The target is a PH domain-containing protein from Desulfosarcina.

Target sequence: MAAITKQEADAWDRILDAASALSELIESSGLQIDEDDLEELTIFLAANGPTIRSIVRKVKSKIYAGVIQKTAER

Starting binder: ITAEEFRRVLSAAIAVINGKYVRRAERRNGPLSPRQRRRLLRERAAEVIRELREVAERAEREGEPWAADQARRYIRRIERELRRQ

In silico complex, binder last:
Amino acid sequence: MAAITKQEADAWDRILDAASALSELIESSGLQIDEDDLEELTIFLAANGPTIRSIVRKVKSKIYAGVIQKTAER
Amino acid sequence: ITAEEFRRVLSAAIAVINGKYVRRAERRNGPLSPRQRRRLLRERAAEVIRELREVAERAEREGEPWAADQARRYIRRIERELRRQ
């Protein structure tokens, strides 16, 4: 097994930080998720961050046009 | 240290920080008191901190200071979580 590189260590650290934030977000929903599944899911999402960003950008564009329907304009 | 071993230890640290073991215990045994939750968290944290220290020392010896620095950073994160409890 090859020793870990700095690039791999840094990438893994960033993935785990993102997964932690995603876990907090999902837990705030009140949804009951098995703890092992939550861990696997959040790591998967974090590791696929660019894809997730692309997906939510589509929703954001639509929602941004109606977000709080310009609550800031009030 | 290998990438697999490093990932495993850091994942264990995140599991402590994210409350995985507390949630598992509550699923199996019902709600834990704050005292019981803190005790469980401390027990798991101590084990993972020991592993992180060993990883950090090994990474230093093997010329991988980046891995050592990250392992130590995760120790501090676990300690912060313990204070929050």
């Amino acid at each position: 097994m090859a020793a870990i590189t700095k690039q791999e260590a840094d990438a893994w650290d960033r993935i785990l930080d993102a997964a932690s934030a995603l876990s907090e977000l999902i837990e705030s929903s009140g949804l009951q998720i098995d703890e092992d599944d939550l861990e696997e899911l959040t790591i998967f999402l974090a590791a696929n961050g660019p894809t997730i960003r692309s997906i939510v950008r589509k929703v954001k564009s639509k929602i941004y046009a109606g977000v709080i329907q310009k609550t800031a304009e009030r | 240290i290998t990438a697999e071993e490093f990932r495993r230890v850091l994942s264990a640290a995140i599991a402590v920080i994210n409350g995985k073991y507390v949630r598992r215990a509550e699923r199996r045994n019902g709600p834990l008191s704050p005292r019981q939750r803190r005790r469980l968290l401390r027990e798991r944290a101590a084990e993972v901190i020991r592993e992180l220290r060993e990883v950090a020392e090994r990474a230093e010896r093997e010329g991988e200071p980046w891995a050592a620095d990250q392992a130590r950073r995760y120790i501090r994160r676990i300690e912060r979580e313990l204070r929050r409890q």

Every structure and binding outcome here comes from prediction, and none has been measured.

Suppose the binder receives E4→R, S11→I and E64→R, where E4 only grazes target M1, S11 grazes target W12, L16 and E39, and E64 grazes target A3 and I4. What happens to binding?

It likely improves greatly, and this variant becomes the parent. I11 packs against target E39 and I43, R64 hydrogen-bonds to the backbone of target I4, and R4 finds no lasting partner. Added nonpolar surface and a more positive charge may both suit this acidic site, but their effects cannot be separated.

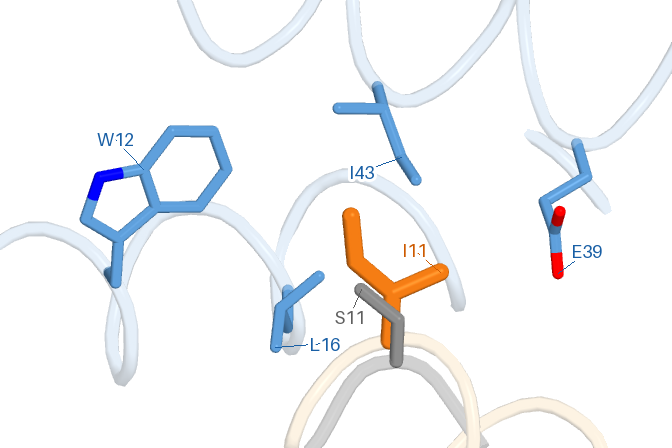
Binder S11→I, with the old side chain in gray, the new one in orange, and target W12, L16, E39 and I43 in blue. Here and below, any dashes link polar atoms that lie close in one sampled model; only those that persist from model to model count as bonds in the text.

Binder I14, in the first helix, rests against target L16. Does I14→T raise, lower or preserve binding?

It raises predicted binding, and the mutation is carried forward. T14 only brushes target L16 and S20, so the contacts do not explain the gain.

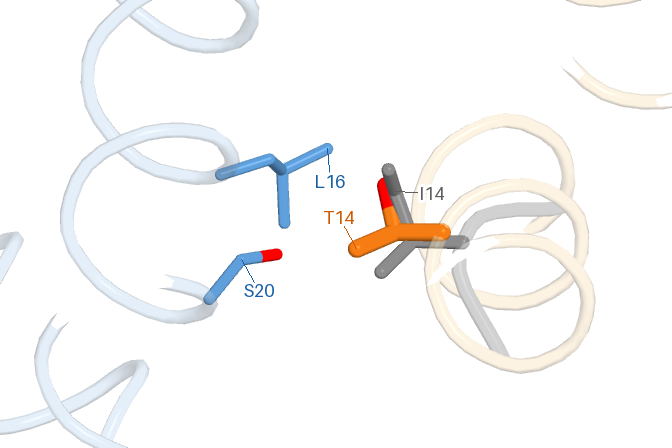
Binder I14→T beside target L16 and S20.

Binder I1 shares a backbone hydrogen bond with target I4, and I11 lies against target E39 and I43. If we make I1→V and I11→S, do we lose affinity?

Yes, predicted affinity falls sharply, so the parent stays. V1 keeps the backbone bond, while S11 hardly reaches its neighbors. Lost isoleucine packing at position 11 is the likelier cause, though it is not isolated.

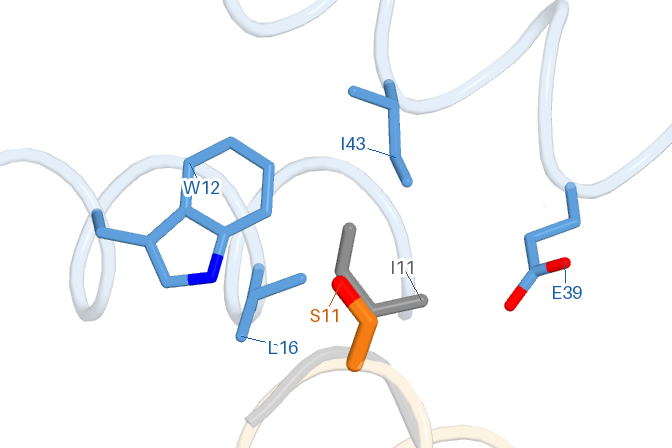
Binder I11→S among target W12, L16, E39 and I43.

Suppose we introduce R7→W and R24→K, where R7 leans on target W12, and R24 touches target E35 and forms a salt bridge with D36. How does binding respond?

It probably weakens, and neither mutation is kept. W7 reaches target W12, L16 and I43, and K24 retains the arginine's contacts, but binder I1 loses its backbone bond to target I4. The bulky ring may displace the start of the binder chain.

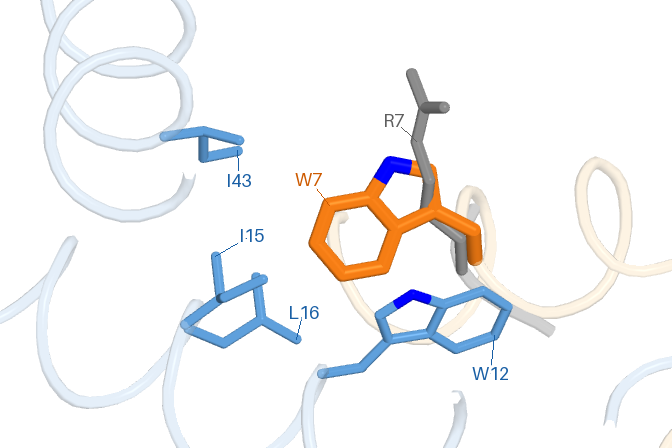
Binder R7→W with target W12, I15, L16 and I43.

Binder N18 skims target S20, K20 touches target E35 and forms salt bridges with D36 and E39, and Q70 packs against target A9 and bonds to its backbone. Do N18→T, K20→L and Q70→R together raise, lower or preserve binding?

They lower predicted binding severely and are dropped. The variant has no reliable placement on the target. Removing a positive charge beside two carboxylates plausibly contributes.

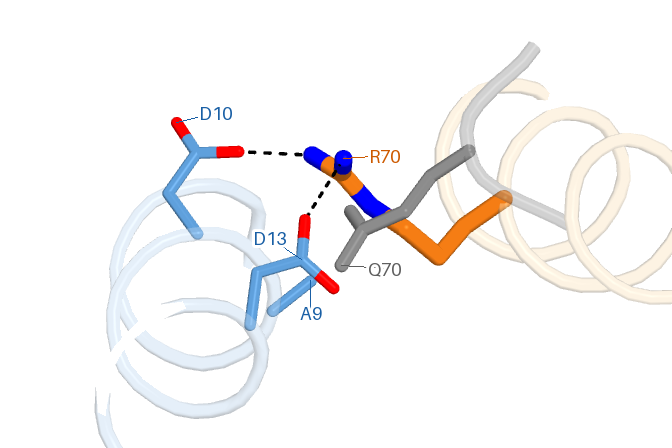
Binder Q70→R near target A9, D10 and D13.

If we make K20→M alone, replacing the second-helix lysine that lies among target E35, D36 and E39, do we lose affinity?

Yes, modelled affinity falls, and the parent keeps its lysine. M20 still touches target E35 and E39 but cannot form salt bridges, suggesting that a long side chain is not enough here.

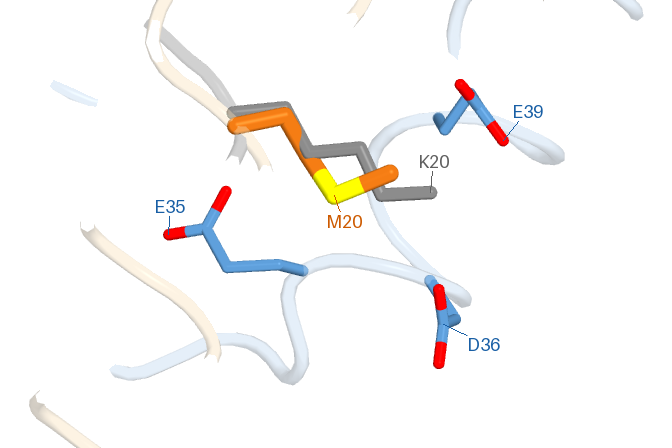
Binder K20→M facing target E35, D36 and E39.

Suppose the binder takes K20→R, E51→R and Y74→Q, where K20 pairs with target D36 and E39, E51 has no regular target contact, and Y74 hydrogen-bonds to target D13. What becomes of binding?

It probably weakens greatly, and the parent stands. No bound arrangement is predicted with confidence. Arginine keeps the charge at position 20, so its different shape or either of the other mutations could be responsible.

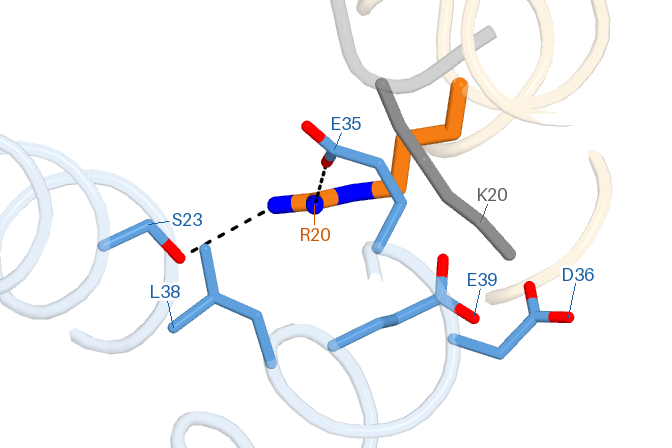
Binder K20→R with target S23, E35, D36, L38 and E39.

Binder R23 forms salt bridges with target E27 and E35, and Q70 bonds to the backbone of target A9. Do R23→D and Q70→N strengthen, weaken or preserve binding?

They weaken it greatly in the prediction, leaving the binder's position uncertain, and are discarded. Aspartate may repel the two glutamates, and the shorter asparagine may fall short of the target backbone.

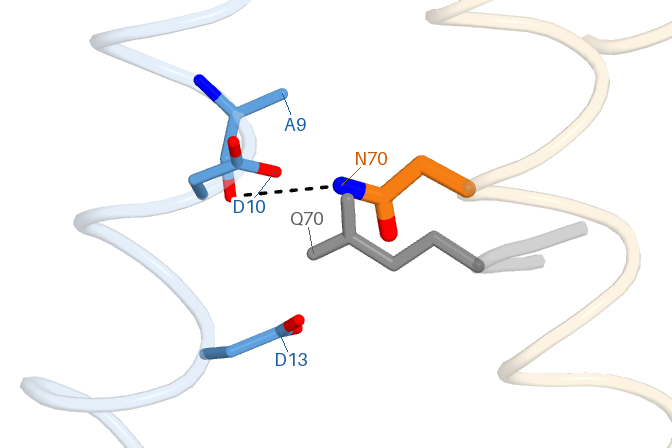
Binder Q70→N beside target A9, D10 and D13.

In the binder's fourth helix, W66 covers target I4, T5, K6 and A9, and Q70 also holds A9. If we make W66→L and Q70→I, does affinity suffer?

Yes, computed affinity drops steeply, and the parent is unchanged. With no dependable model of the complex, the cause is uncertain, but the pair gives up both a broad aromatic surface and a hydrogen-bonding amide.

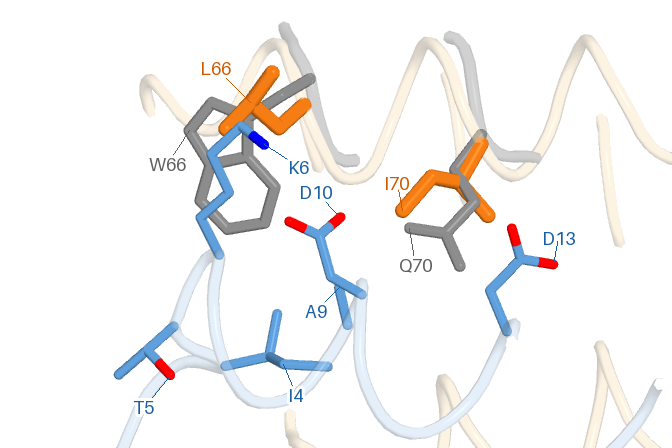
Binder W66→L and Q70→I, laid onto the parent's pose, with target I4, T5, K6, A9, D10 and D13.

Suppose we introduce F6→Y and A67→L, where F6 sits against target I4 and A9, and A67 has no consistent target partner. What happens to binding?

It likely improves, and this variant becomes the parent. Y6 keeps both contacts and L67 reaches target I4. Binder Q70 gains a hydrogen bond to target D10, while binder W66 leaves I4 and A9. Leucine may fill space around target I4, though either mutation could supply the gain.

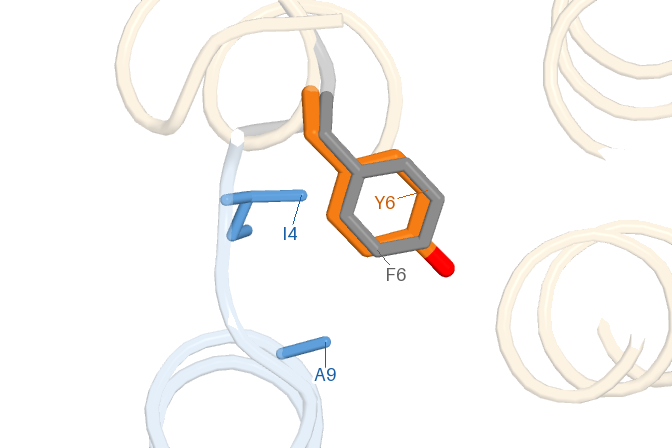
Binder F6→Y beside target I4 and A9.

Does K20→A, at the binder lysine that pairs with target D36 and E39, raise, lower or preserve binding?

It lowers predicted binding sharply and is not kept. A20 merely grazes target E35. Binder R24 picks up a salt bridge to target E39, apparently too little to replace the lysine's charge and packing.

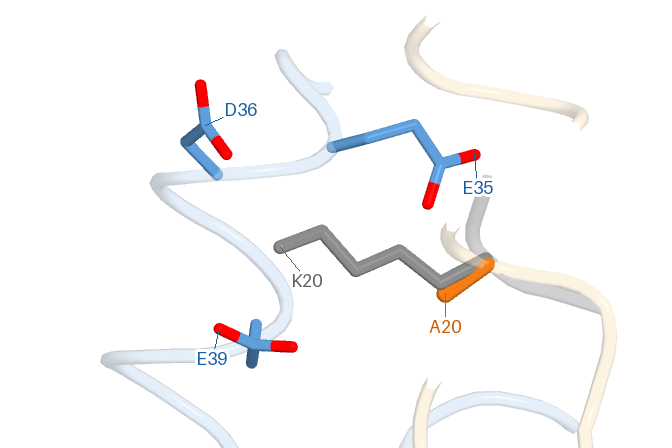
Binder K20→A facing target E35, D36 and E39.

Binder R7 lies against target W12, and K20 among target E35, D36 and E39. If we make R7→A and K20→I, do we lose affinity?

Yes, a large loss is predicted, and the parent stays. A7 still meets target W12, but I20 scarcely touches target E35 and E39. The missing salt bridges probably matter, though the alanine may add to the cost.

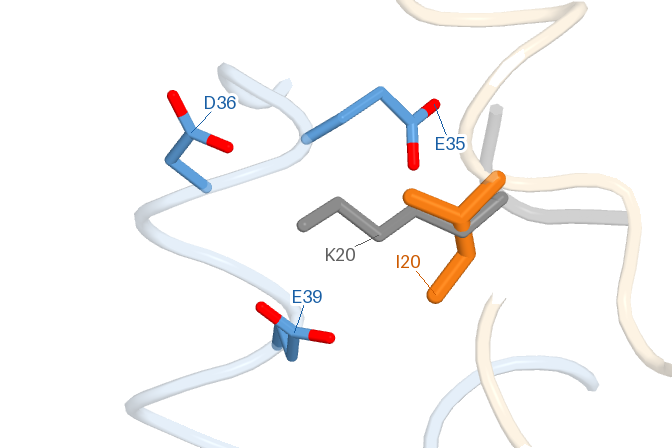
Binder K20→I near target E35, D36 and E39.

Suppose N18→D replaces the binder asparagine that now hydrogen-bonds to target S20. How does binding change?

It probably becomes much weaker, so N18 remains. D18 keeps the hydrogen bond, but binder K20 loses its packing with target E35 and D36, and binder T14 leaves target L16. Since the side chain hardly changes size, a negative charge near this acidic surface is the likely problem.

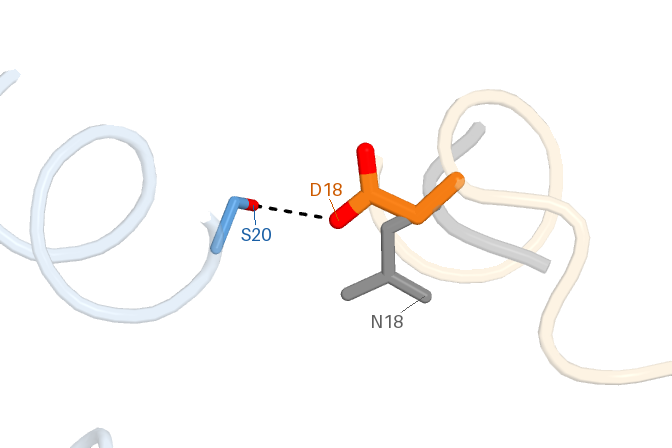
Binder N18→D beside target S20.

In the parent that now carries Y6 and L67, K20 still pairs with target D36 and E39. Does K20→M raise, lower or preserve binding here?

It again lowers predicted binding and is set aside. M20 packs against target E35, D36 and E39 without the salt bridges. That packing may be why methionine costs less than alanine in the same parent.

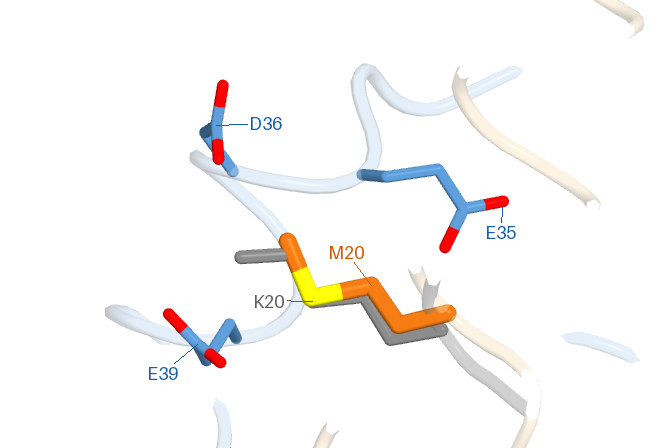
Binder K20→M among target E35, D36 and E39.

Binder Q70 touches target A9 and D13 and hydrogen-bonds to D10 and the A9 backbone. If we make Q70→Y along with K20→M at the salt-bridging lysine, do we lose affinity?

Yes, expected affinity falls steeply, and both are dropped. Y70 bonds to target K6 and D10 but no longer to the A9 backbone, and M20 touches only target E35. The loss exceeds that from K20→M alone, suggesting that the large ring fits less well than glutamine.

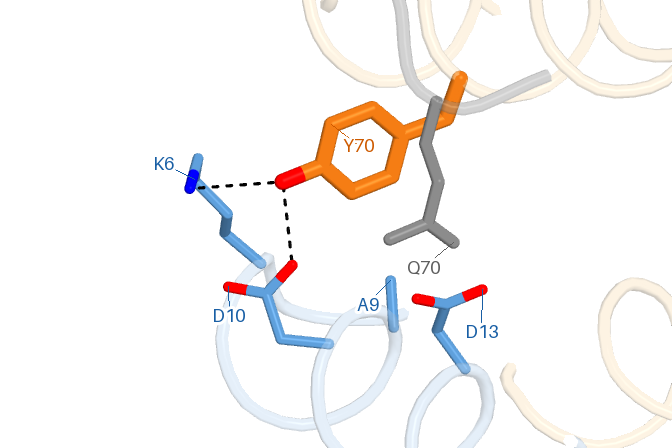
Binder Q70→Y with target K6, A9, D10 and D13.

Suppose the binder receives R24→L and Y74→F, where R24 touches target E35 and pairs with D36, and Y74 touches and hydrogen-bonds to target D13. What happens to binding?

It likely weakens greatly, and the parent is retained. L24 and F74 still rest on target E35 and D13 respectively, but both polar links vanish, as does binder R28's salt bridge to target D36. Packing alone seems a poor substitute beside these carboxylates, though each mutation's share is unknown.

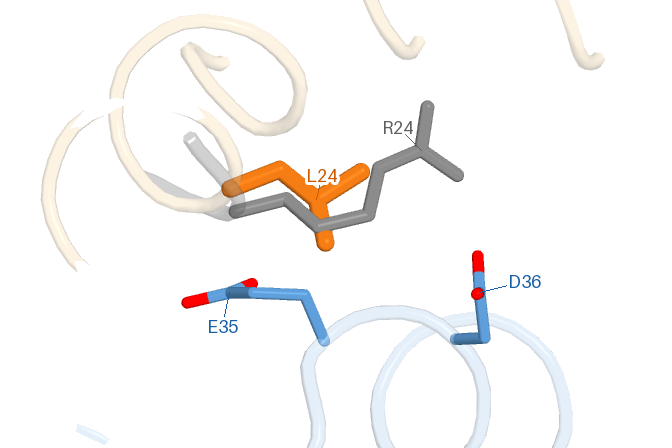
Binder R24→L beside target E35 and D36.

Binder L10, in the first helix, presses against target L16. Does L10→S raise, lower or preserve binding?

It roughly preserves predicted binding, and the parent keeps L10. S10 hydrogen-bonds to target W12, and binder Y6 gains contacts with target W12 and D13, while binder Q70 lets go of target A9. These gains and losses may cancel.

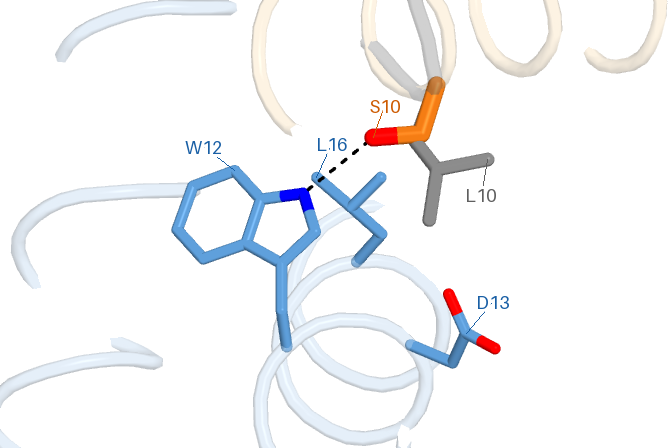
Binder L10→S with target W12, D13 and L16.

Binder I1 bonds to the backbone of target I4, and L67 packs against the same residue. If we make I1→L and L67→F, do we lose affinity?

Yes, predicted affinity falls, and neither is adopted. L1 keeps the bond and adds packing, and F67 spreads over target I4, T5 and K6, but binder W66 loses target T5 and binder Q70 loses target A9. The larger ring may crowd its neighbors in the fourth helix.

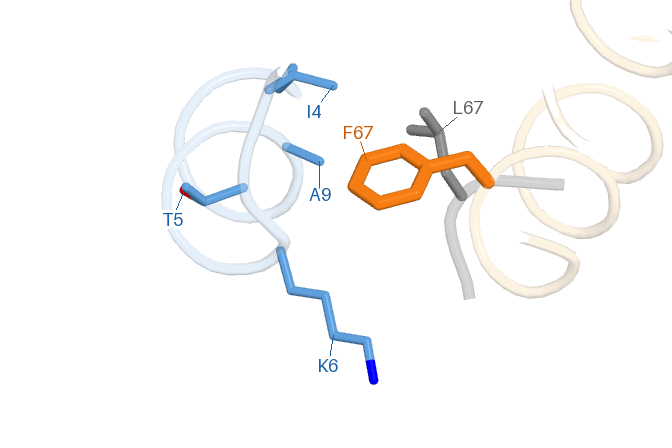
Binder L67→F near target I4, T5, K6 and A9.

The best design overall carries E4→R, F6→Y, S11→I, I14→T, E64→R and A67→L. Its interface is confidently modelled, and it is predicted to bind far better than the starting binder.

Final binder: ITAREYRRVLIAATAVINGKYVRRAERRNGPLSPRQRRRLLRERAAEVIRELREVAERAEREGRPWLADQARRYIRRIERELRRQ

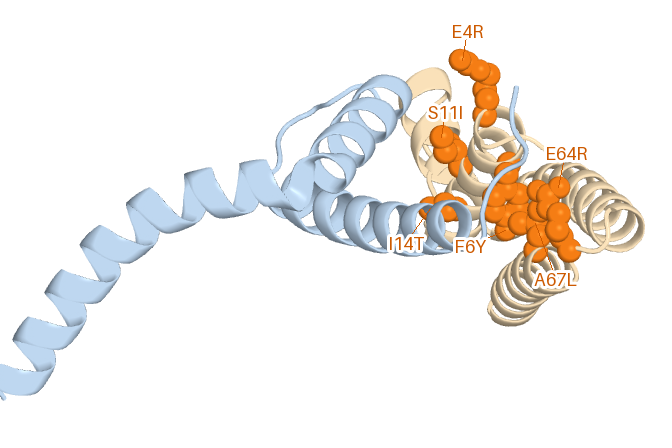
The final complex, with the target in pale blue, the binder in pale orange, and side chains that differ from the start as orange spheres.

What, then, does this target want from a binder?

The predictions favor positive side chains on the binder's second helix, where K20, R23, R24, R27 and R28 meet target E27, E35, D36 and E39. Lysine at position 20 has the most direct support. They also favor nonpolar packing, with binder I11 against target L16, E39 and I43, binder Y6 and L67 around target I4, and binder W66 over target T5 and K6. Hydrogen bonds complete the interface, from binder I1 and R64 to the backbone of target I4, and from binder Q70 and Y74 to target A9, D10 and D13. Most of these preferences rest on combined mutations. Single mutations favor threonine over isoleucine at binder position 14 and suggest that position 10 tolerates serine.

The predictions argue against aspartate at binder position 18, uncharged residues at 20 and, less directly, removing the polar partners of the target's carboxylates. Variants with large rings at binder positions 7, 67 or 70 also have weaker predicted binding, even though those rings reach new target residues.